Antibody Fv design against a Flammeovirga FeoA-like domain

This site poses a problem of mixed chemistry. Along a largely helical surface, hydrophobic side chains lie among acidic and basic ones, so a binder has to cover the nonpolar patches without burying unpaired charges. The target is the ferrous iron transporter FeoA-like domain-containing protein from Flammeovirga, possibly just one domain of it.

Target sequence: MISLDTLPIGVVGIISEFSDKVVGSRLIELGLYPGKRIQVVRKAPFNGGLYIKSDKNAFAIGLTEAKSVFTTTD

Starting Fv: VH: EVQLVESGGGLVQPDGSLRLSCAVSGYTNVGQLTINWIRQAPGKGLEWVASVLPLGFKYYNPSVKGRITISRDDSKNTFYLQMNSLRAEDTAVYYCARTGVDSGGGPFDVWGQGTLVTVSS VL: DIQLTQSPSSLSASVGDRVTITCRASQSLILFSINALNWYQQKPGKAPKLLIYAASSLQSGVPSRFSGSGSGTDFTLTISSLQPEDFATYYCQQTRDLPYTFGQGTKVEIK

All structures and binding outcomes here come from computation, not experiment. Numbering is sequential along each chain, and antibody residues are labelled heavy or light. Each candidate is built on and compared with the template, the best design so far.

Candidate 1 changes L to I at heavy position 55 (CDR-H2) and R to E at light position 96 (CDR-L3), and is computed to be strongly unfavorable. In the template, heavy L55 rests on target Y33 and light R96 forms a salt bridge with target D20. The candidate has no reliable bound model. Charge repulsion at target D20 is a plausible cause, though neither mutation is isolated.

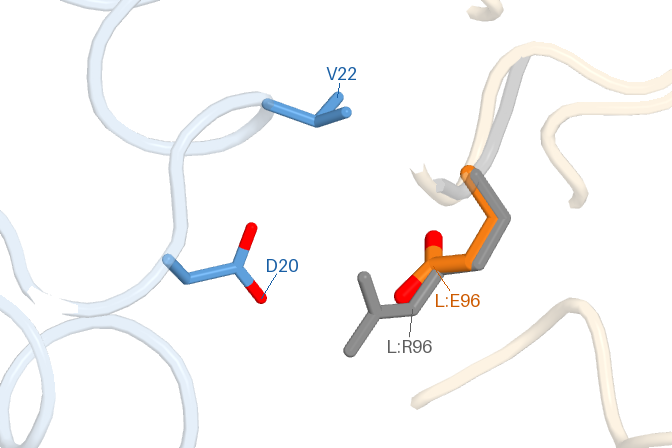
Light R to E at position 96, overlaid on the template pose near target D20 and V22, with the old side chain gray, the new one orange and target residues blue. Throughout, dashed lines are the polar contacts of just the one model drawn; the text follows the consensus of the predictions, so the two can differ.

Candidate 2, T to D at heavy position 34 (CDR-H1), is expected to reduce affinity sharply. The threonine hydrogen-bonds to target E29, and without it the model finds no convincing complex. Aspartate probably fails because it replaces a hydrogen-bond donor with a second negative charge.

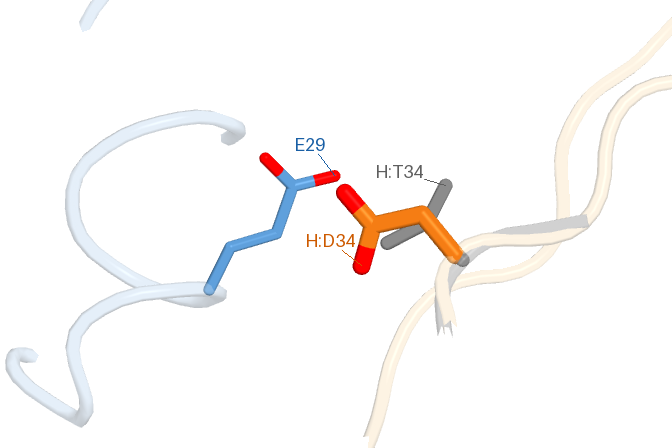
Heavy T to D at position 34, overlaid on the template pose beside target E29.

Candidate 3 combines F to Y at heavy position 57 (CDR-H2), G to E at heavy position 105 (CDR-H3) and Y to Q at light position 100 (CDR-L3). The set is computed to be very unfavorable. Originally, heavy F57 lies against target I28 and P34, heavy G105 grazes target R26, and light Y100 brushes target V22 and S25. No dependable pose emerges to show which mutation matters.

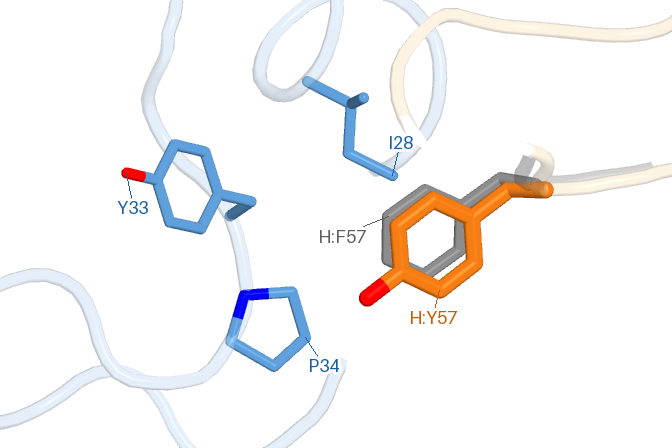
Heavy F to Y at position 57, overlaid on the template pose near target I28, Y33 and P34.

Candidate 4 has G to E at heavy position 105, G to A at heavy position 106 and F to T at light position 32 (CDR-L1). Together they are expected to reduce affinity greatly. Both glycines skim target R26, while light F32 nestles among target V23, R26, L27, I61 and E65, its backbone hydrogen-bonding to the last. The new pose is uncertain. Threonine may be too small for this pocket, but the CDR-H3 mutations could also contribute.

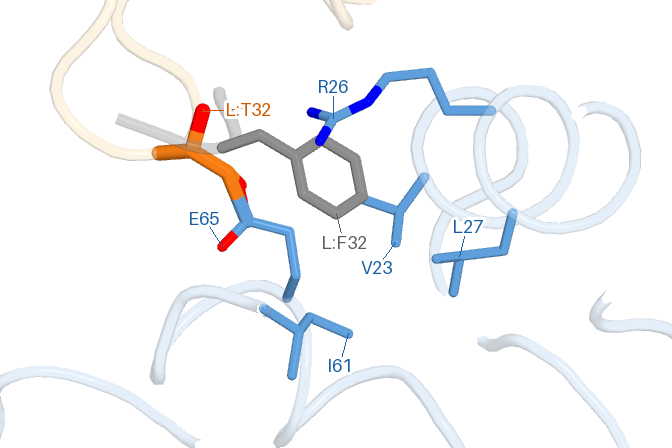
Light F to T at position 32, with target V23, R26, L27, I61 and E65.

Candidate 5 carries only R in place of F at light position 32, which is computed to be highly unfavorable. No credible complex is obtained. Arginine could in principle pair with target E65, but it probably suits neither the hydrophobic walls of the pocket nor the positive charge of target R26.

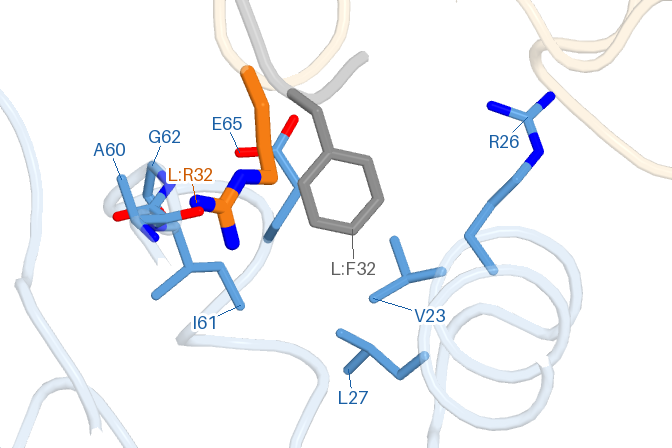
Light F to R at position 32, overlaid on the template pose among target V23, R26, L27, I61 and E65.

Candidate 6, L to F at light position 98 (CDR-L3), is expected to enhance affinity substantially. Leucine contacts target K21 and V22; phenylalanine keeps both and reaches target S25. Heavy L53 also gains contact with target E29, and heavy Y59 shifts from target K21 to S25. The broader ring probably covers this end of the helix more fully. This becomes the template.

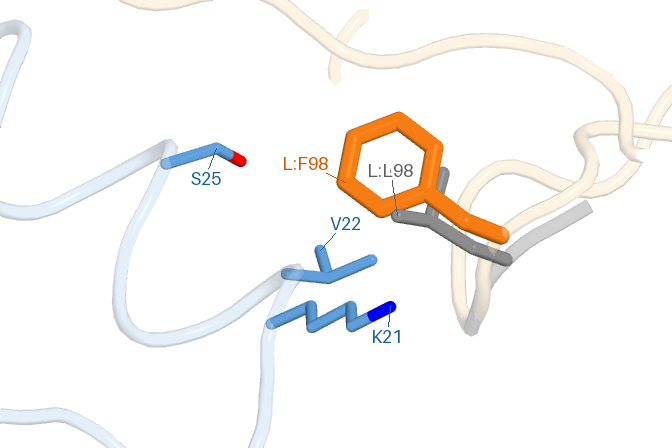
Light L to F at position 98, with target K21, V22 and S25.

Candidate 7 pairs L to I at heavy position 55 with F to L at light position 32, and is computed to be unfavorable. Heavy I55 still meets target Y33. Light L32 keeps the backbone hydrogen bond but trades target V23 for I61. Heavy Y59 regains target K21, while heavy F57 loses target Y33 and the light R96 salt bridge disappears. Even conservative mutations seem able to disturb distant contacts.

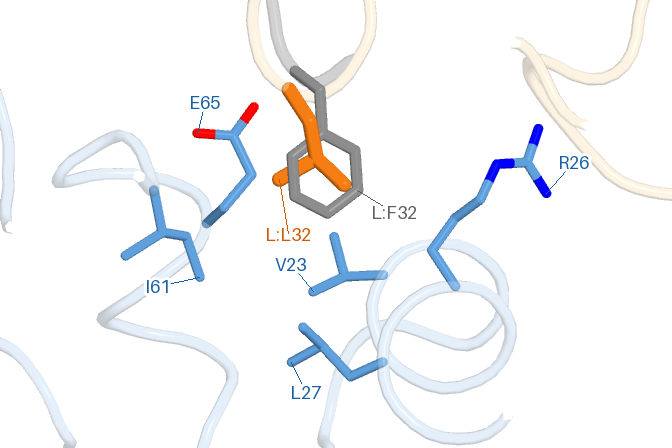
Light F to L at position 32, with target V23, R26, L27, I61 and E65.

Candidate 8 introduces L to F at heavy position 53 (CDR-H2), L to W at light position 31 (CDR-L1) and F to W at light position 32. These are expected to reduce affinity severely. In the template, heavy L53 sits against target S25, I28 and E29, and light L31 against target V22, next to the light F32 pocket. The binder can no longer be placed reliably, perhaps because the larger rings crowd the helix.

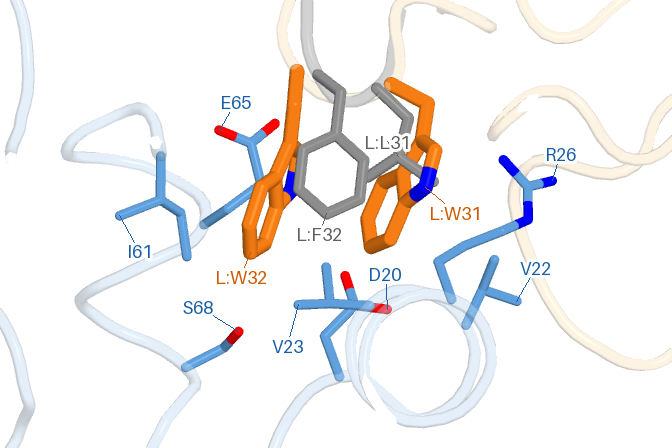
Light L to W at position 31 and F to W at position 32, overlaid on the template pose near target V22, V23, R26 and E65.

Candidate 9, with G to P at heavy position 105 and F to M at light position 32, is expected to reduce affinity. Proline grazes target R26 as glycine does. Methionine keeps target R26 and E65 but loses V23 and the backbone hydrogen bond, and light T95 loses a hydrogen bond to target R26. A flexible chain may fill the pocket less well than a ring, although proline's share is unknown.

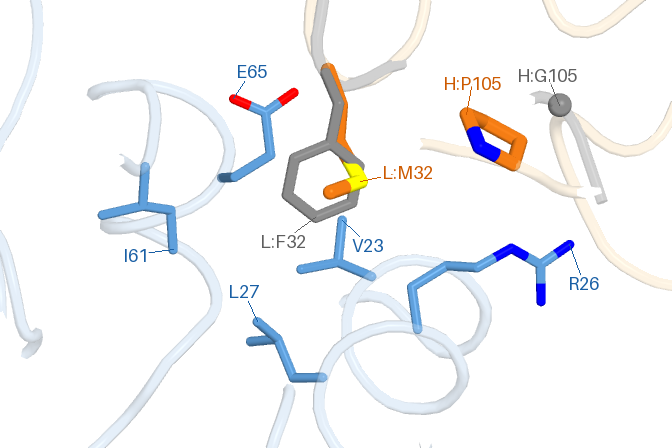
Light F to M at position 32 and heavy G to P at position 105, with target V23, R26 and E65.

Candidate 10 makes three heavy mutations: T to Y at position 34, L to G at position 53 and G to Y at position 106. The result is computed to be strongly unfavorable, with no trustworthy pose. It removes the threonine that bonds to target E29, strips a leucine from the helix face and adds bulk near target R26. Any of these could be responsible.

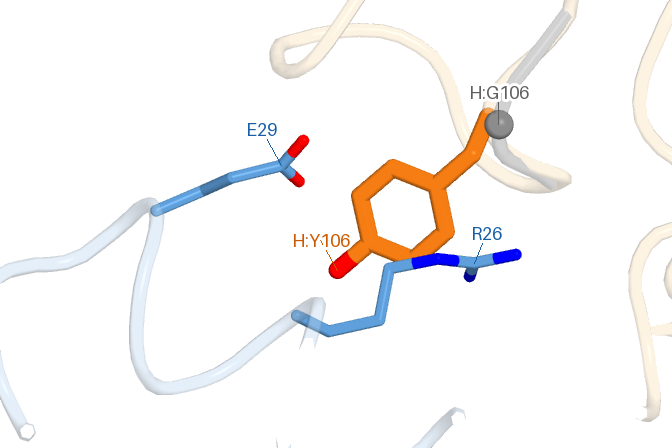
Heavy G to Y at position 106, overlaid on the template pose near target R26 and E29.

Candidate 11 has L to Y at heavy position 53, G to I at heavy position 106 and R to Y at light position 96, and is expected to reduce affinity by a wide margin. Its binding mode is unresolved. Tyrosine cannot reproduce the salt bridge to target D20, and the larger heavy residues may not fit beside target I28 and R26.

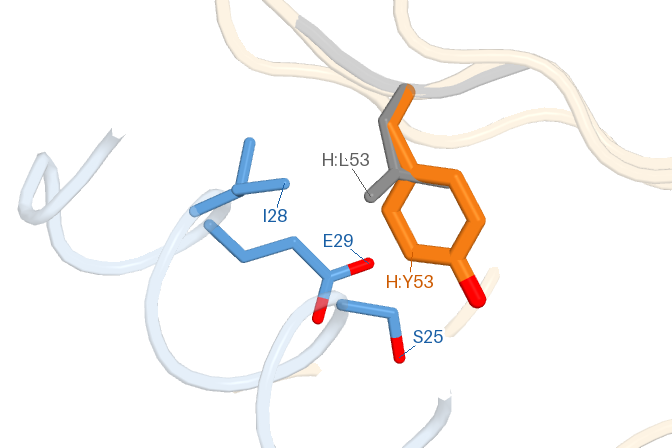
Heavy L to Y at position 53, overlaid on the template pose near target S25, I28 and E29.

Candidate 12 changes L to I at heavy position 53 and Y to R at heavy position 59, both in CDR-H2. The pair is computed to be very unfavorable. Both original residues touch target S25, and no reliable complex replaces that arrangement. Isoleucine's different branching may spoil the fit, or arginine may be repelled by nearby target K21.

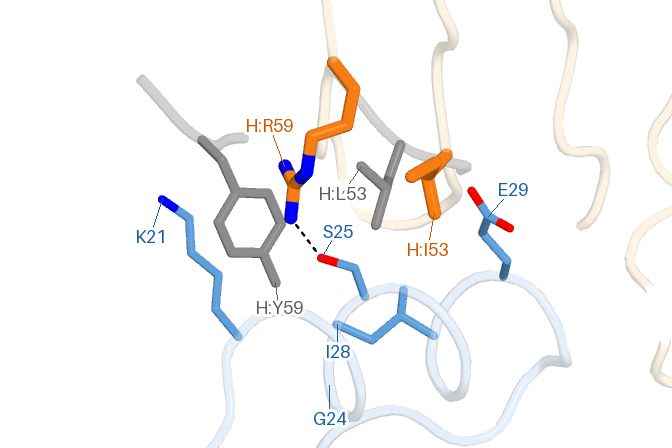
Heavy L to I at position 53 and Y to R at position 59, with target K21, S25, I28 and E29.

Candidate 13 joins G to A at heavy position 106 with T to P at light position 95 (CDR-L3), and is expected to reduce affinity greatly. Light T95 hydrogen-bonds to target R26 through both backbone and side chain. The Fv now binds in another orientation, with heavy A106 against target E29 and light P95 just reaching it. Proline lacks a hydroxyl and constrains the backbone, which may explain the shift.

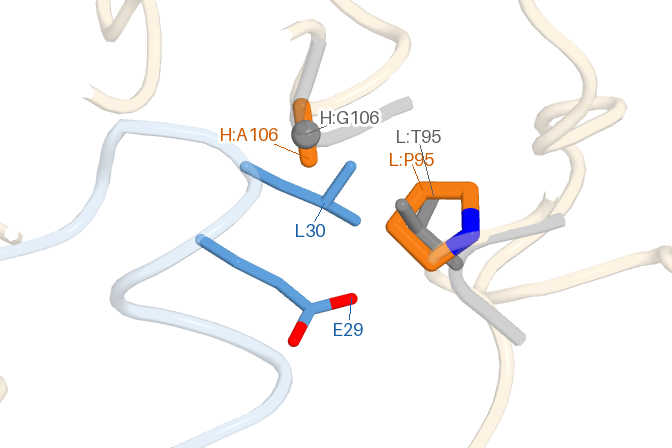
Light T to P at position 95 and heavy G to A at position 106 near target E29 and L30, with the old binder laid onto the new pose.

Candidate 14, with L to I at heavy position 55 and S to T at light position 33 (CDR-L1), is computed to be unfavorable. Heavy I55 retains target Y33. Light T33 gives up serine's faint contact with target E65, and light L31 moves from target V22 to R26. These small shifts do not clearly explain the result.

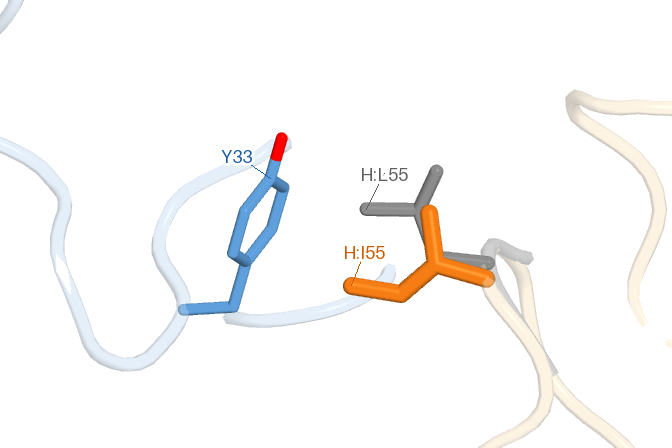
Heavy L to I at position 55, with target Y33.

Candidate 15 changes L to R at heavy position 53 and is expected to reduce affinity sharply. Although target E29 offers an opposite charge, no convincing pose is found. Alongside the earlier substitutions here, this suggests that leucine's particular nonpolar shape suits the surface formed by target S25, I28 and E29.

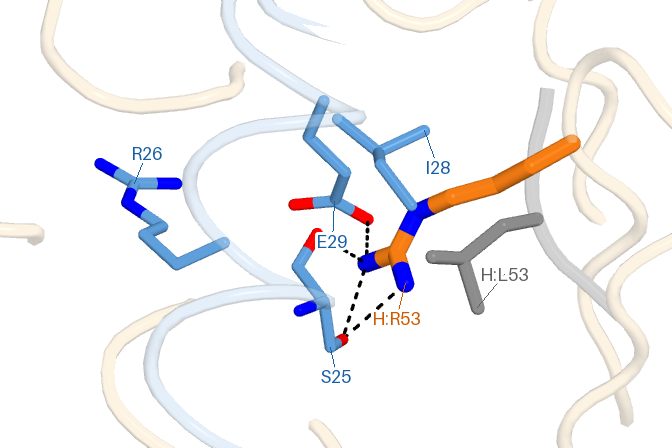
Heavy L to R at position 53, with target S25, R26, I28 and E29.

Candidate 16, Y to E at heavy position 59, is computed to be highly unfavorable. Glutamate exchanges tyrosine's contact with target S25 for a salt bridge with target K21, and heavy L53 loses target E29. A probably exposed ion pair seems a poor substitute for the ring's packing, which the arginine of candidate 12 also removes.

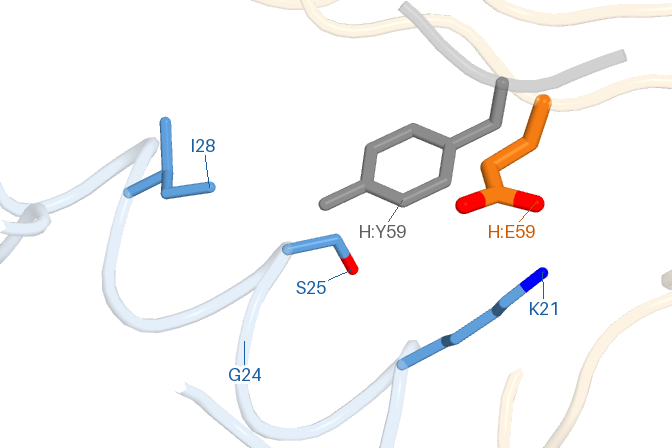
Heavy Y to E at position 59, with target K21, G24, S25 and I28.

Candidate 17 combines G to A at heavy position 105 with L to I at light position 31, and is expected to enhance affinity. Isoleucine keeps target V22 and adds V23, while alanine, like glycine, only skims target R26. Light T95 loses a hydrogen bond to that arginine. Better coverage of the valines may account for the gain, but the mutations are not separated. Both pass into the template.

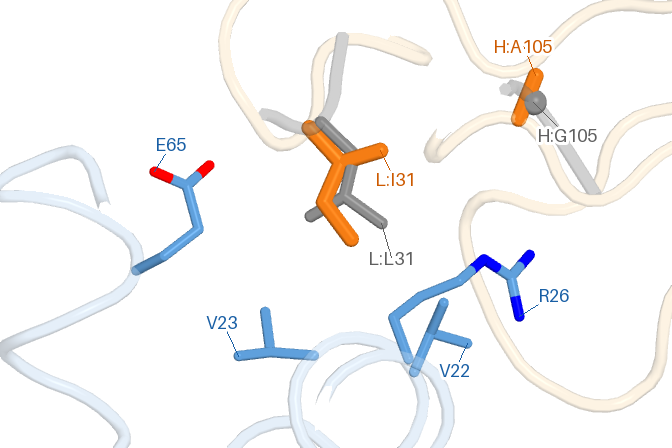
Light L to I at position 31 and heavy G to A at position 105, with target V22, V23, R26 and E65.

Candidate 18 makes three heavy mutations: F to Y at position 57 and, in CDR-H3, G to N at position 100 and D to S at position 102. The combination is computed to be favorable. Heavy Y57 keeps phenylalanine's contacts with target I28, Y33 and P34. Heavy positions 100 and 102 make no persistent target contact before or after, but heavy V101 between them regains target E29. That hints at a change in loop shape, without crediting any one mutation. All three are kept.

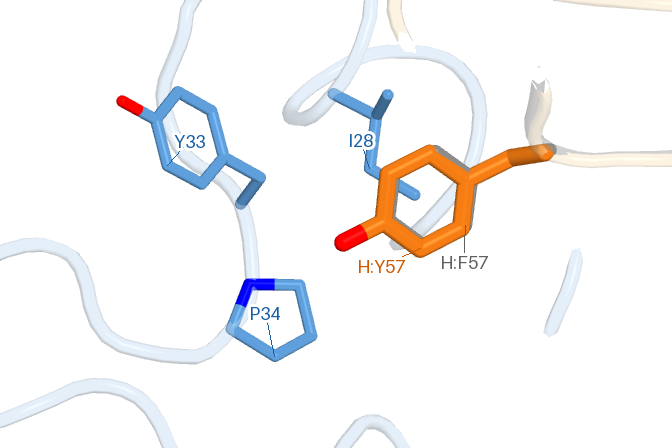
Heavy F to Y at position 57, with target I28, Y33 and P34.

Candidate 18 is the best design overall, with a confidently modelled interface and much higher predicted affinity than the starting Fv.

Final Fv: VH: EVQLVESGGGLVQPDGSLRLSCAVSGYTNVGQLTINWIRQAPGKGLEWVASVLPLGYKYYNPSVKGRITISRDDSKNTFYLQMNSLRAEDTAVYYCARTNVSSGAGPFDVWGQGTLVTVSS VL: DIQLTQSPSSLSASVGDRVTITCRASQSLIIFSINALNWYQQKPGKAPKLLIYAASSLQSGVPSRFSGSGSGTDFTLTISSLQPEDFATYYCQQTRDFPYTFGQGTKVEIK

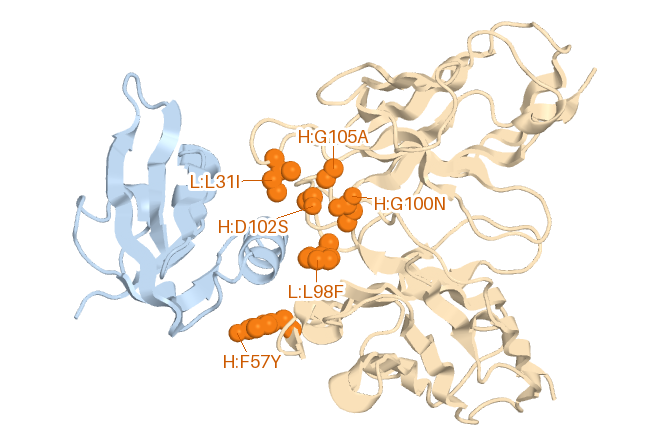
The final complex, with the target pale blue, the binder pale orange and side chains that differ from the start as orange spheres.

For this target, the predictions favor fitted hydrophobic coverage of the helical face. On the light chain, that means F98 over target K21, V22 and S25 (the only gain traced to a single mutation), F32 against target V23, R26 and E65, and probably I31 on the two valines. On the heavy chain, it means L53 across target S25, I28 and E29, Y59 on target S25, L55 on target Y33, and an aromatic ring at position 57 beside target I28, Y33 and P34.

The favored polar partners are heavy T34 for target E29 and light R96 for target D20. Target R26 is met by hydrogen bonds from light Y100 and the backbones of light T95 and heavy G104.

The predictions argue against an acid at heavy position 34, and against replacing light F32, heavy L53 or heavy Y59 with a charged residue, even when an opposite charge lies nearby. Bulk at heavy position 106, proline at light position 95 and isoleucine at heavy position 55 also appear only in unfavorable candidates, though always alongside other mutations.